# Nanobody replacements at the surface of a Priestia immunoglobulin-like protein

Target, an immunoglobulin-like domain-containing protein from Priestia (possibly a single domain of it): MNTDGGTITLSAVSKKYDKTQFGFFVIQNNSTHTLTIPYENTADHLKDGKWYEVMLNGLEFPDKNVTLKPGKSFKQDIATPNYKVGKYRFVQHFKDENGKEYVLAAPFEIVWPSLKNVLGQFD

Starting nanobody (VHH): QVQLVESGGGLVQAGGSLRLSCAASGNLSGFSIYGWYRQTPGSQRELVATIFFGFDGEAGNTNYVDSVKGRFTISGDNAKNTVYLQMSSLKPEDTAVYYCNLVNFRISSREFYRYWGQGTQVTVSS

Predicted complex (target, then binder):
């Protein structure tokens, strides 16, 4: 996302996660703005070319924000075992120091684990 | 704590069939991976088959090692927290102690936990 003072990006660390992995997403502030980013985040499920917000029972976020100064990054995660296999986008809302609101999304996919990954991850 | 109880092992003639069961105690939620492993004396424990259960109880992919494909079938009954290994066309080389394994994701702790059964002997005579 371009701003009047540079770019702000949200990216998945990987495009695919199996259900034995946590998904990781990085917000990079390459702008001159200071950002306020809540820990609260959401994901949308892609079905038939449309996005639907995923509703997870029992999911809680810390009731706090992160201040993300120019040049800094912030990493969020999701617990993929709580999600069905499919295509998604991670969605993050945040604000700058002037109260301007932003929303960014990063696509990712959740897949069943491969046999190799099961054997290698729990030993 | 979760405990796994295996049953169904025994002695069978080559070409015969056995059905192994593995029942998990307690209330399991979230993602689960059940596996059957086998071990012969002097060897490492080997994977035989896996079945995945998703967060909503949906049975996922099954996987088999090549040596048992077409002869063994893993299945599950999610309501009973139980998985089965149907073994057909048994061969003397299938003789082993068979172990059930469970990996379960617990939503509250955001951690995976691994459990093993005590094993059940399968002996295939010629």
């Amino acid at each position: 996302m371009n701003t009047d003072g540079g770019t702000i990006t949200l990216s998945a660390v990987s495009k695919k996660y199996d259900k034995t992995q946590f998904g990781f997403f990085v917000i990079q502030n390459n702008s001159t703005h200071t950002l306020t980013i809540p820990y609260e985040n959401t994901a949308d499920h892609l079905k038939d070319g449309k996005w639907y917000e995923v509703m997870l029972n029992g999911l809680e976020f810390p009731d706090k924000n992160v201040t993300l100064k120019p040049g800094k990054s912030f990493k969020q995660d999701i617990a993929t075992p709580n999600y069905k296999v499919g295509k998604y986008r991670f969605v993050q809302h945040f604000k700058d120091e002037n109260g301007k609101e932003y929303v960014l999304a990063a696509p990712f996919e959740i897949v069943w684990p491969s046999l190799k990954n099961v054997l290698g991850q729990f030993d | 704590q979760v405990q796994l109880v295996e049953s169904g092992g025994g002695l069978v003639q080559a070409g015969g069939s056995l059905r192994l069961s593995c029942a998990a105690s307690g209330n399991l939620s979230g993602f689960s991976i059940y596996g059957w492993y086998r071990q012969t004396p002097g060897s490492q424990r080997e994977l035989v088959a896996t079945i995945f259960f998703g967060f909503d109880g949906e049975a996922g992919n099954t996987n088999y090692v090549d040596s048992v494909k077409g002869r063994f079938t893993i299945s599950g009954d999610n309501a009973k927290n139980t998985v089965y290994l149907q073994m057909s066309s048994l061969k003397p080389e299938d003789t082993a102690v068979y172990y059930c394994n469970l990996v379960n994701f617990r939503i509250s702790s955001r951690e995976f936990y691994r459990y093993w059964g005590q094993g059940t002997q399968v002996t295939v005579s010629s």

Residues were numbered sequentially along each chain, without an antibody numbering scheme. The target site comprised loop residues (K19–Q21, Y83–V85, W112 and P113), strand residues F22 and A79, and helical residues P81, N82 and several from L115 to F122. All structures and effects on binding came from computation, and none was measured.

Every replacement was made in the binder. Each variant was compared with its parent, the best design up to that point, and replacements were carried forward only where stated.

## CDR3 and the target's phenylalanines

Trial 1 combined V103L and F105S in CDR3. Put simply, the pair was predicted to make the binder hold the target far less tightly. In the parent, V103 lay against target F122, and F105 against target F22 and P81, whereas the variant could not be placed reliably. Serine may have left a hydrophobic patch uncovered, or leucine may have crowded its neighbours; the two effects were not separated.

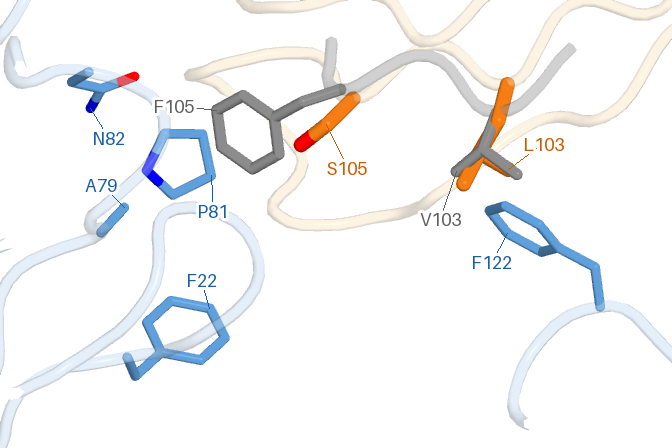
V103L and F105S near target F22, P81 and F122, with old side chains gray, new ones orange and target residues blue. Here and below, any dashes link polar atoms that lie close in one sampled model; some don't hold up in repeat predictions, and the text doesn't count them.

For F112M, the CDR3 replacement in trial 2, the computed verdict was much weaker binding. The binder's ring had rested on target T20 and F122, and no dependable binding geometry emerged with methionine. A flexible chain, although hydrophobic, probably could not substitute for a flat aromatic surface.

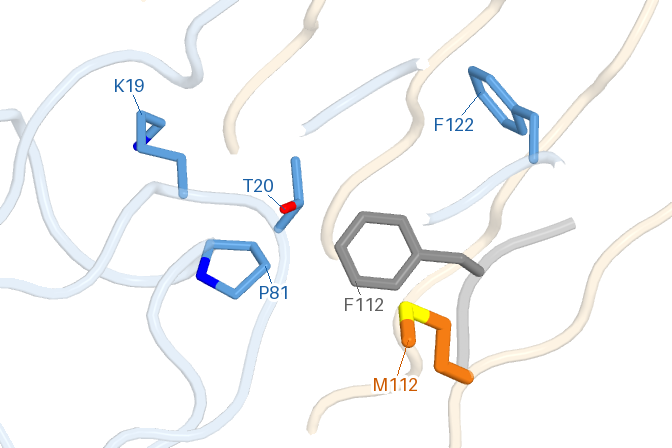
F112M with target K19, T20, P81 and F122.

## CDR1 and CDR2 around target P81 and W112

Given F31T in CDR1 (trial 3), the model expected essentially unaltered binding. F31 had touched target K19, T20, P81, W112 and P113. Threonine met only P81, but also formed a hydrogen bond to its backbone. The binder shifted, and its I33 lost target V118. The new bond may have offset the smaller contact surface.

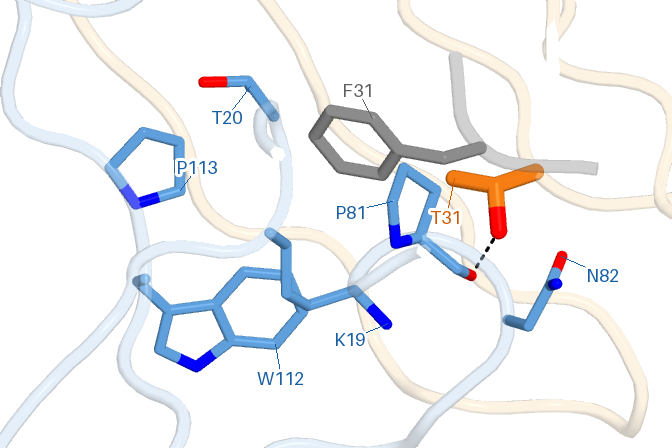
F31T with target K19, T20, P81, N82, W112 and P113.

Under F55P in CDR2 (trial 4), predicted affinity went up. Phenylalanine had leaned on target N82, whereas proline only grazed target K19 and P81. These contacts did not explain the gain, although removing a bulky ring from a polar neighbour, or stiffening the loop, could have helped. F55P was carried forward.

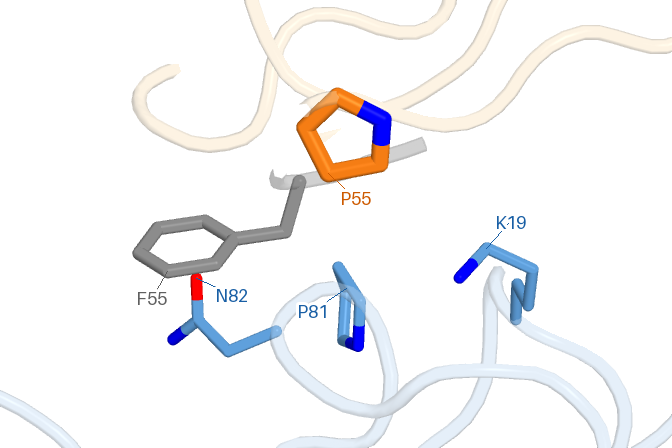
F55P with target K19, P81 and N82.

In trial 5, F52L in CDR2 was likely a setback for modelled binding. F52 had spanned target W112, P113 and L115, and leucine retained only W112. Binder P55 gained contact with target N82, but binder R110 lost a hydrogen bond to the backbone of target T20. The smaller side chain apparently covered too little of this nonpolar patch.

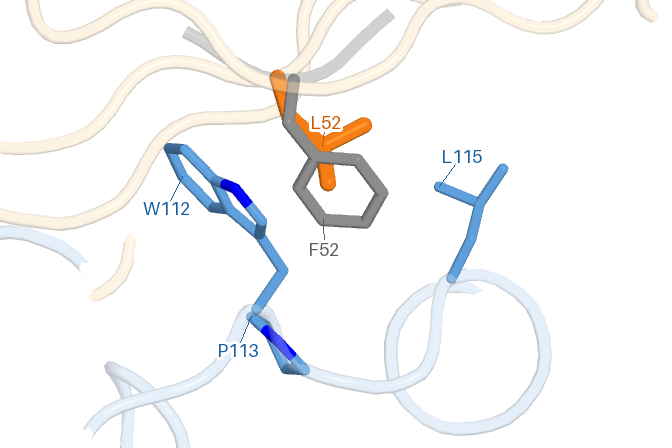
F52L with target W112, P113 and L115.

Trial 6 paired T50L with G54V in CDR2, which together were predicted to loosen the binder's grip. L50 reached target V118 in addition to L115, while position 54 exchanged a marginal contact with target W112 for one with K19. As the binder shifted, its F31, I33 and L47 gained target P81, F122 and L115, respectively. However, F31 lost target T20, and I33 and F52 both lost target L115. The added bulk may have displaced a better arrangement, but neither replacement could be blamed individually.

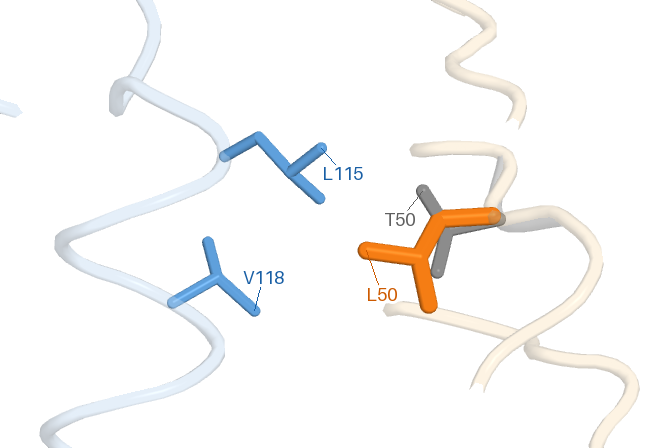
T50L with target L115 and V118, the old binder superposed on the new pose.

Trial 7 tested F31E, and the computed call was a large loss of binding. The parent's ring contacted target K19, T20, W112 and P113, but the glutamate variant had no reliable placement. Despite the nearby lysine, a charge was probably costly beside tryptophan and proline, where neutral threonine had been tolerated.

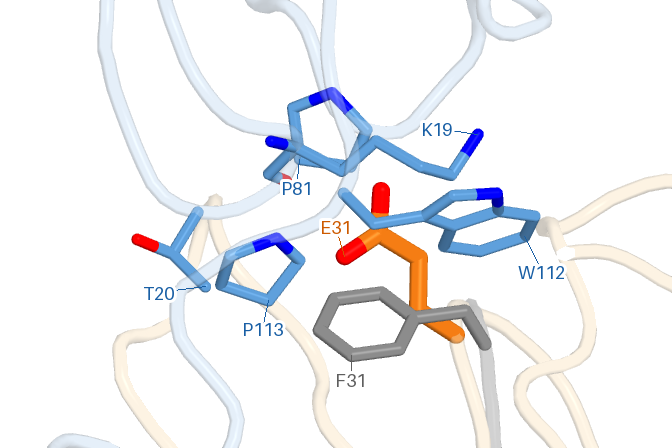
F31E superposed on the earlier design's pose, with target K19, T20, P81, W112 and P113.

## Contacts along the target's C-terminal region

Given F112Y in trial 8, binding was expected to remain about the same. Tyrosine preserved the contacts with target V118, Q121 and F122, although that with T20 disappeared and binder I33 lost target L115. Together with the methionine result, this suggested that the aromatic ring mattered and an added hydroxyl could be accommodated.

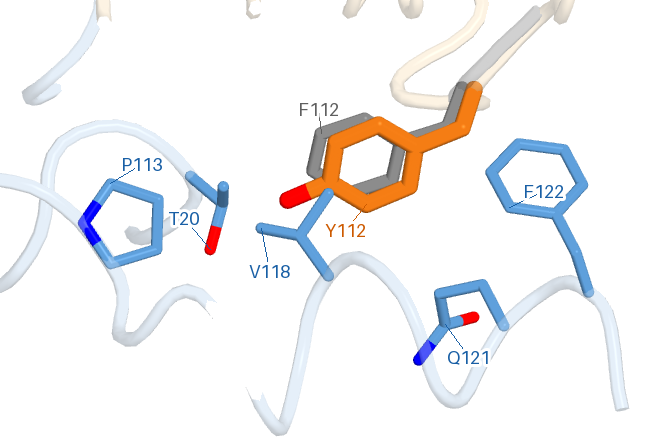
F112Y with target T20, P113, V118, Q121 and F122.

Under T50V (trial 9), modelled affinity fell sharply. T50 had sat against target L115, and the valine variant yielded no trustworthy complex. Because the two side chains are nearly the same shape, the threonine hydroxyl may have supported the local structure, though no contact with the target demonstrated this.

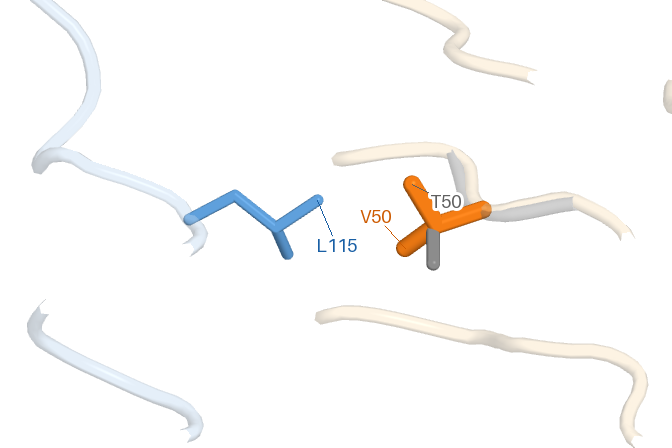
T50V superposed on the earlier design's pose, with target L115.

F52R, in trial 10, was likely a major setback for predicted binding. The phenylalanine had covered target W112, P113 and L115, whereas with arginine the binder's position became uncertain. Burying a charge on this hydrophobic surface was a plausible cause, and, like leucine, arginine removed the aromatic ring.

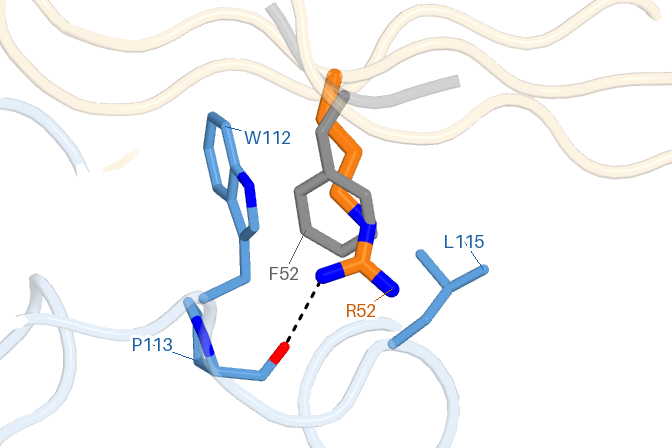
F52R with target W112, P113 and L115.

In plain terms, T50I (trial 11) was predicted to make the binder stick far less tightly. Isoleucine touched target L115 just as threonine had, so the contacts offered no explanation. As with valine, a nonpolar side chain branched close to the backbone served poorly in place of threonine.

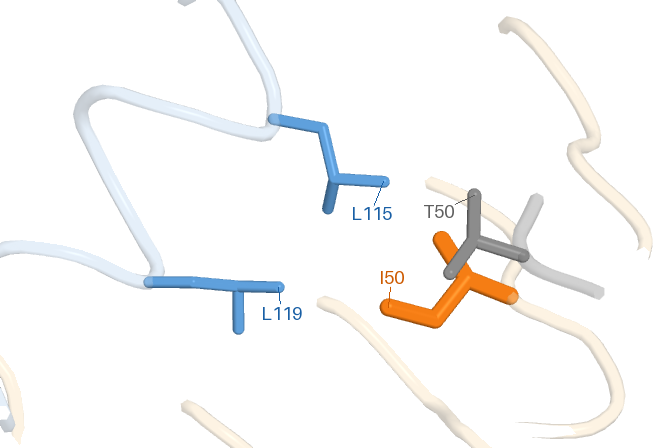
T50I with target L115 and L119.

## CDR2 and its neighbouring contacts

For E58R in CDR2 (trial 12), the calculation indicated greatly weakened binding. E58 had formed a salt bridge with target K19, lain against K84 and W112, and hydrogen-bonded to the V85 backbone. No convincing complex was found with arginine. Reversing the charge presumably broke the polar interactions and introduced repulsion from both lysines.

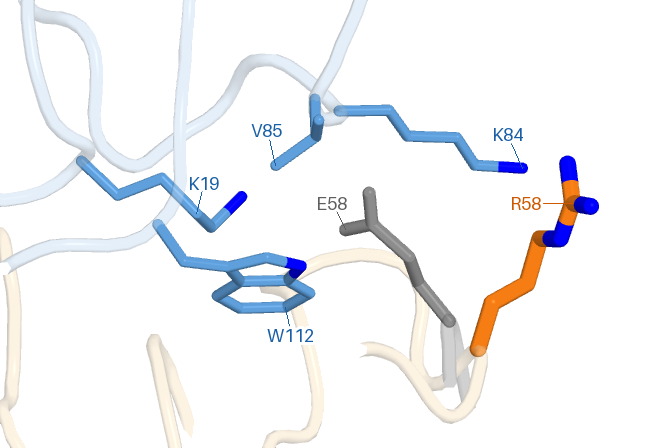
E58R superposed on the earlier design's pose, with target K19, K84, V85 and W112.

With T50F in trial 13, the model anticipated little change in binding. Phenylalanine maintained the contact with target L115, while binder framework residue N63 lost its own. Tolerance of this large, nonpolar ring showed that neither size nor loss of the hydroxyl could alone account for the results at position 50.

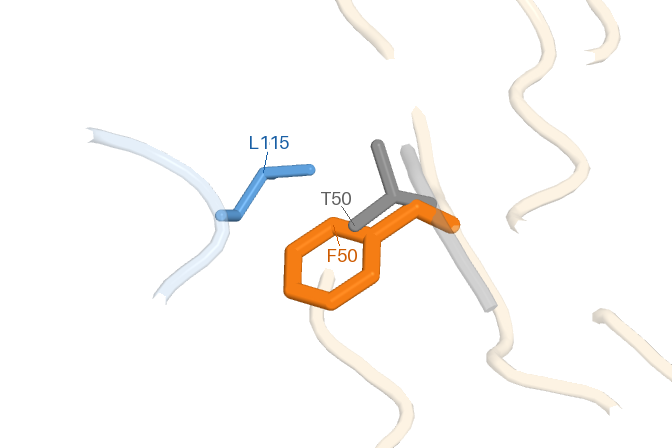
T50F with target L115.

Under G30N in CDR1 and P55V in CDR2 (trial 14), computed affinity rose. G30 had made no persistent contact, whereas N30 met target P81 and hydrogen-bonded to N82. V55 settled against target N82, Y83 and K84, replacing proline's glancing contacts. Binder E58 also gained side-by-side contact with target V85, and binder I107 reached target Q21 and F22, although I33 lost target L115 and F112 lost target T20. Broader coverage of the P81–V85 segment probably helped, but this trial could not divide the credit. Both replacements were carried forward.

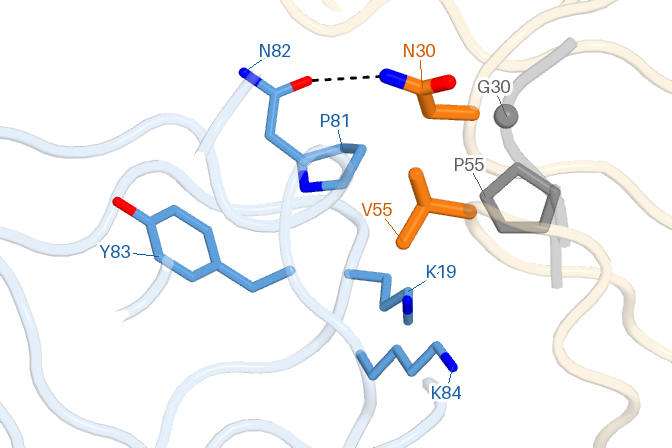
G30N and P55V with target K19, P81, N82, Y83 and K84.

F53I in CDR2 (trial 15) was likely an improvement in predicted binding. Both side chains merely brushed target W112, but binder I33 regained target L115 and binder F112 regained target T20. The benefit therefore seemed indirect, perhaps arising from better seating of the neighbouring loops. F53I was carried forward.

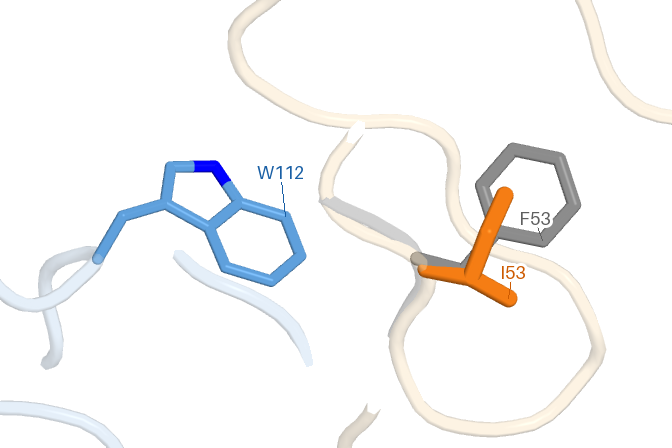
F53I with target W112.

## Binder residues facing target T20, P81 and N82

Stated simply, F105W (trial 16) was predicted to weaken the binder's hold. F105 had contacted target T20 and P81. Tryptophan kept P81, left T20, reached F22 and A79, and hydrogen-bonded to N82. Meanwhile, binder I33 lost target L115 and binder F112 lost target Q121. The larger ring may have gained local contacts at the expense of the wider fit.

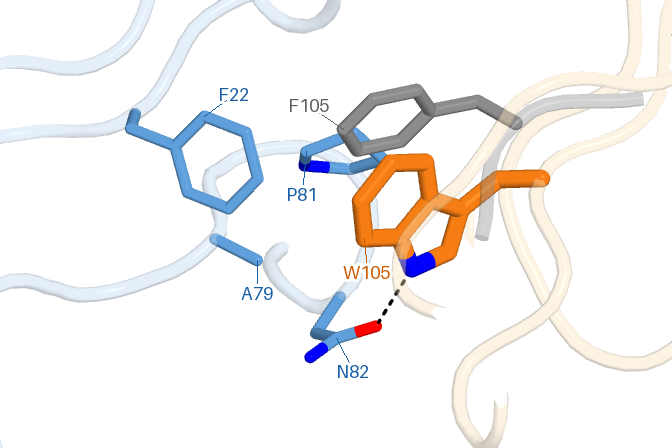
F105W with target F22, A79, P81 and N82, the old binder superposed on the new pose.

Trial 17 introduced V55P, for which the computed assessment was weaker binding. Valine's contacts with target N82, Y83 and K84 vanished, and proline made no lasting ones. Binder N30 lost both target P81 and its hydrogen bond to N82, and binder E58 lost its salt bridge to target K19. Binder R110 gained a hydrogen bond to the target T20 backbone. This reversal isolated a contribution from valine, which appeared to support its neighbours as well as touching the target. Proline had thus compared favorably with phenylalanine in an earlier parent, but unfavorably with valine in this one.

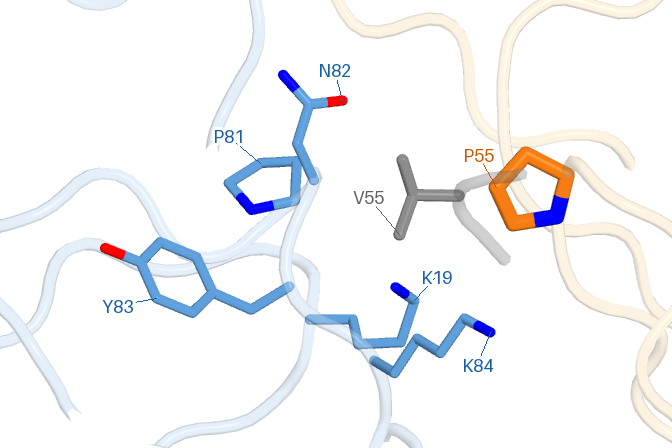
V55P with target K19, P81, N82, Y83 and K84.

Given F31Y in trial 18, the model expected greatly diminished binding. Tyrosine touched the same target residues as phenylalanine (K19, T20, W112 and P113), so the contacts did not account for the loss. A polar group at the far end of a long side chain may have been poorly accommodated, consistent with the glutamate result and the tolerance of the shorter threonine.

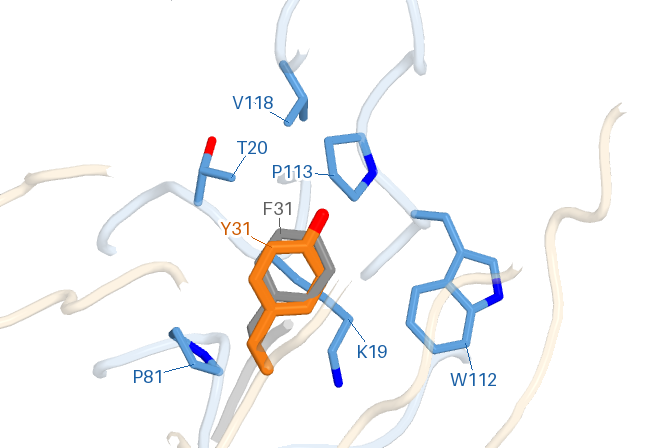
F31Y with target K19, T20, P81, W112, P113 and V118.

## The resulting interface

The best design overall came from trial 15 and differed from the start by G30N, F53I and F55V. It was predicted to bind far better than the starting nanobody, with a confidently modelled interface.

Its sequence was: QVQLVESGGGLVQAGGSLRLSCAASGNLSNFSIYGWYRQTPGSQRELVATIFIGVDGEAGNTNYVDSVKGRFTISGDNAKNTVYLQMSSLKPEDTAVYYCNLVNFRISSREFYRYWGQGTQVTVSS

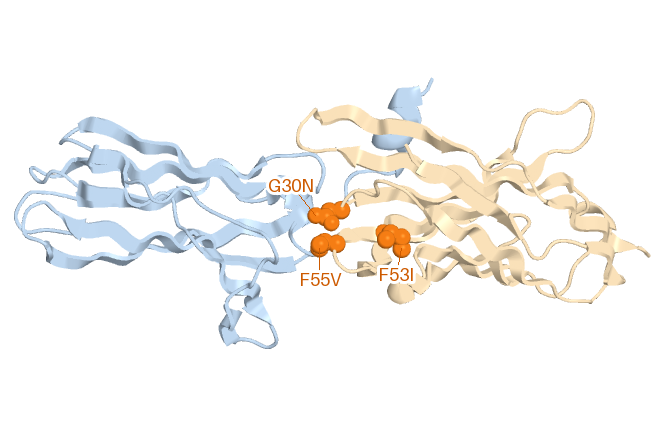
The whole final complex, with the target pale blue, the binder pale orange and side chains that differ from the start as orange spheres.

The predictions favored an aromatic core: binder F52 over target W112, P113 and L115, and phenylalanine or tyrosine at binder position 112 against target V118, Q121 and F122. Phenylalanine also suited binder positions 31 and 105 near target T20, although threonine was tolerated at 31 in the starting design. Around this core, they favored an acidic side chain at binder position 58 facing target K19, valine at 55 against target N82–K84, and isoleucine over phenylalanine at 53. Binder N30 supplied a hydrogen bond to target N82, though its benefit was never isolated. Position 50, beside target L115, accepted threonine or phenylalanine.

In the binder, the predictions argued against glutamate or tyrosine at 31, valine or isoleucine at 50, leucine or arginine at 52, a positive charge at 58, tryptophan at 105 and methionine at 112, as well as the pairs V103L with F105S and T50L with G54V. Added local contacts were no guarantee of better predicted binding, especially when contacts elsewhere, such as those with target L115, were lost.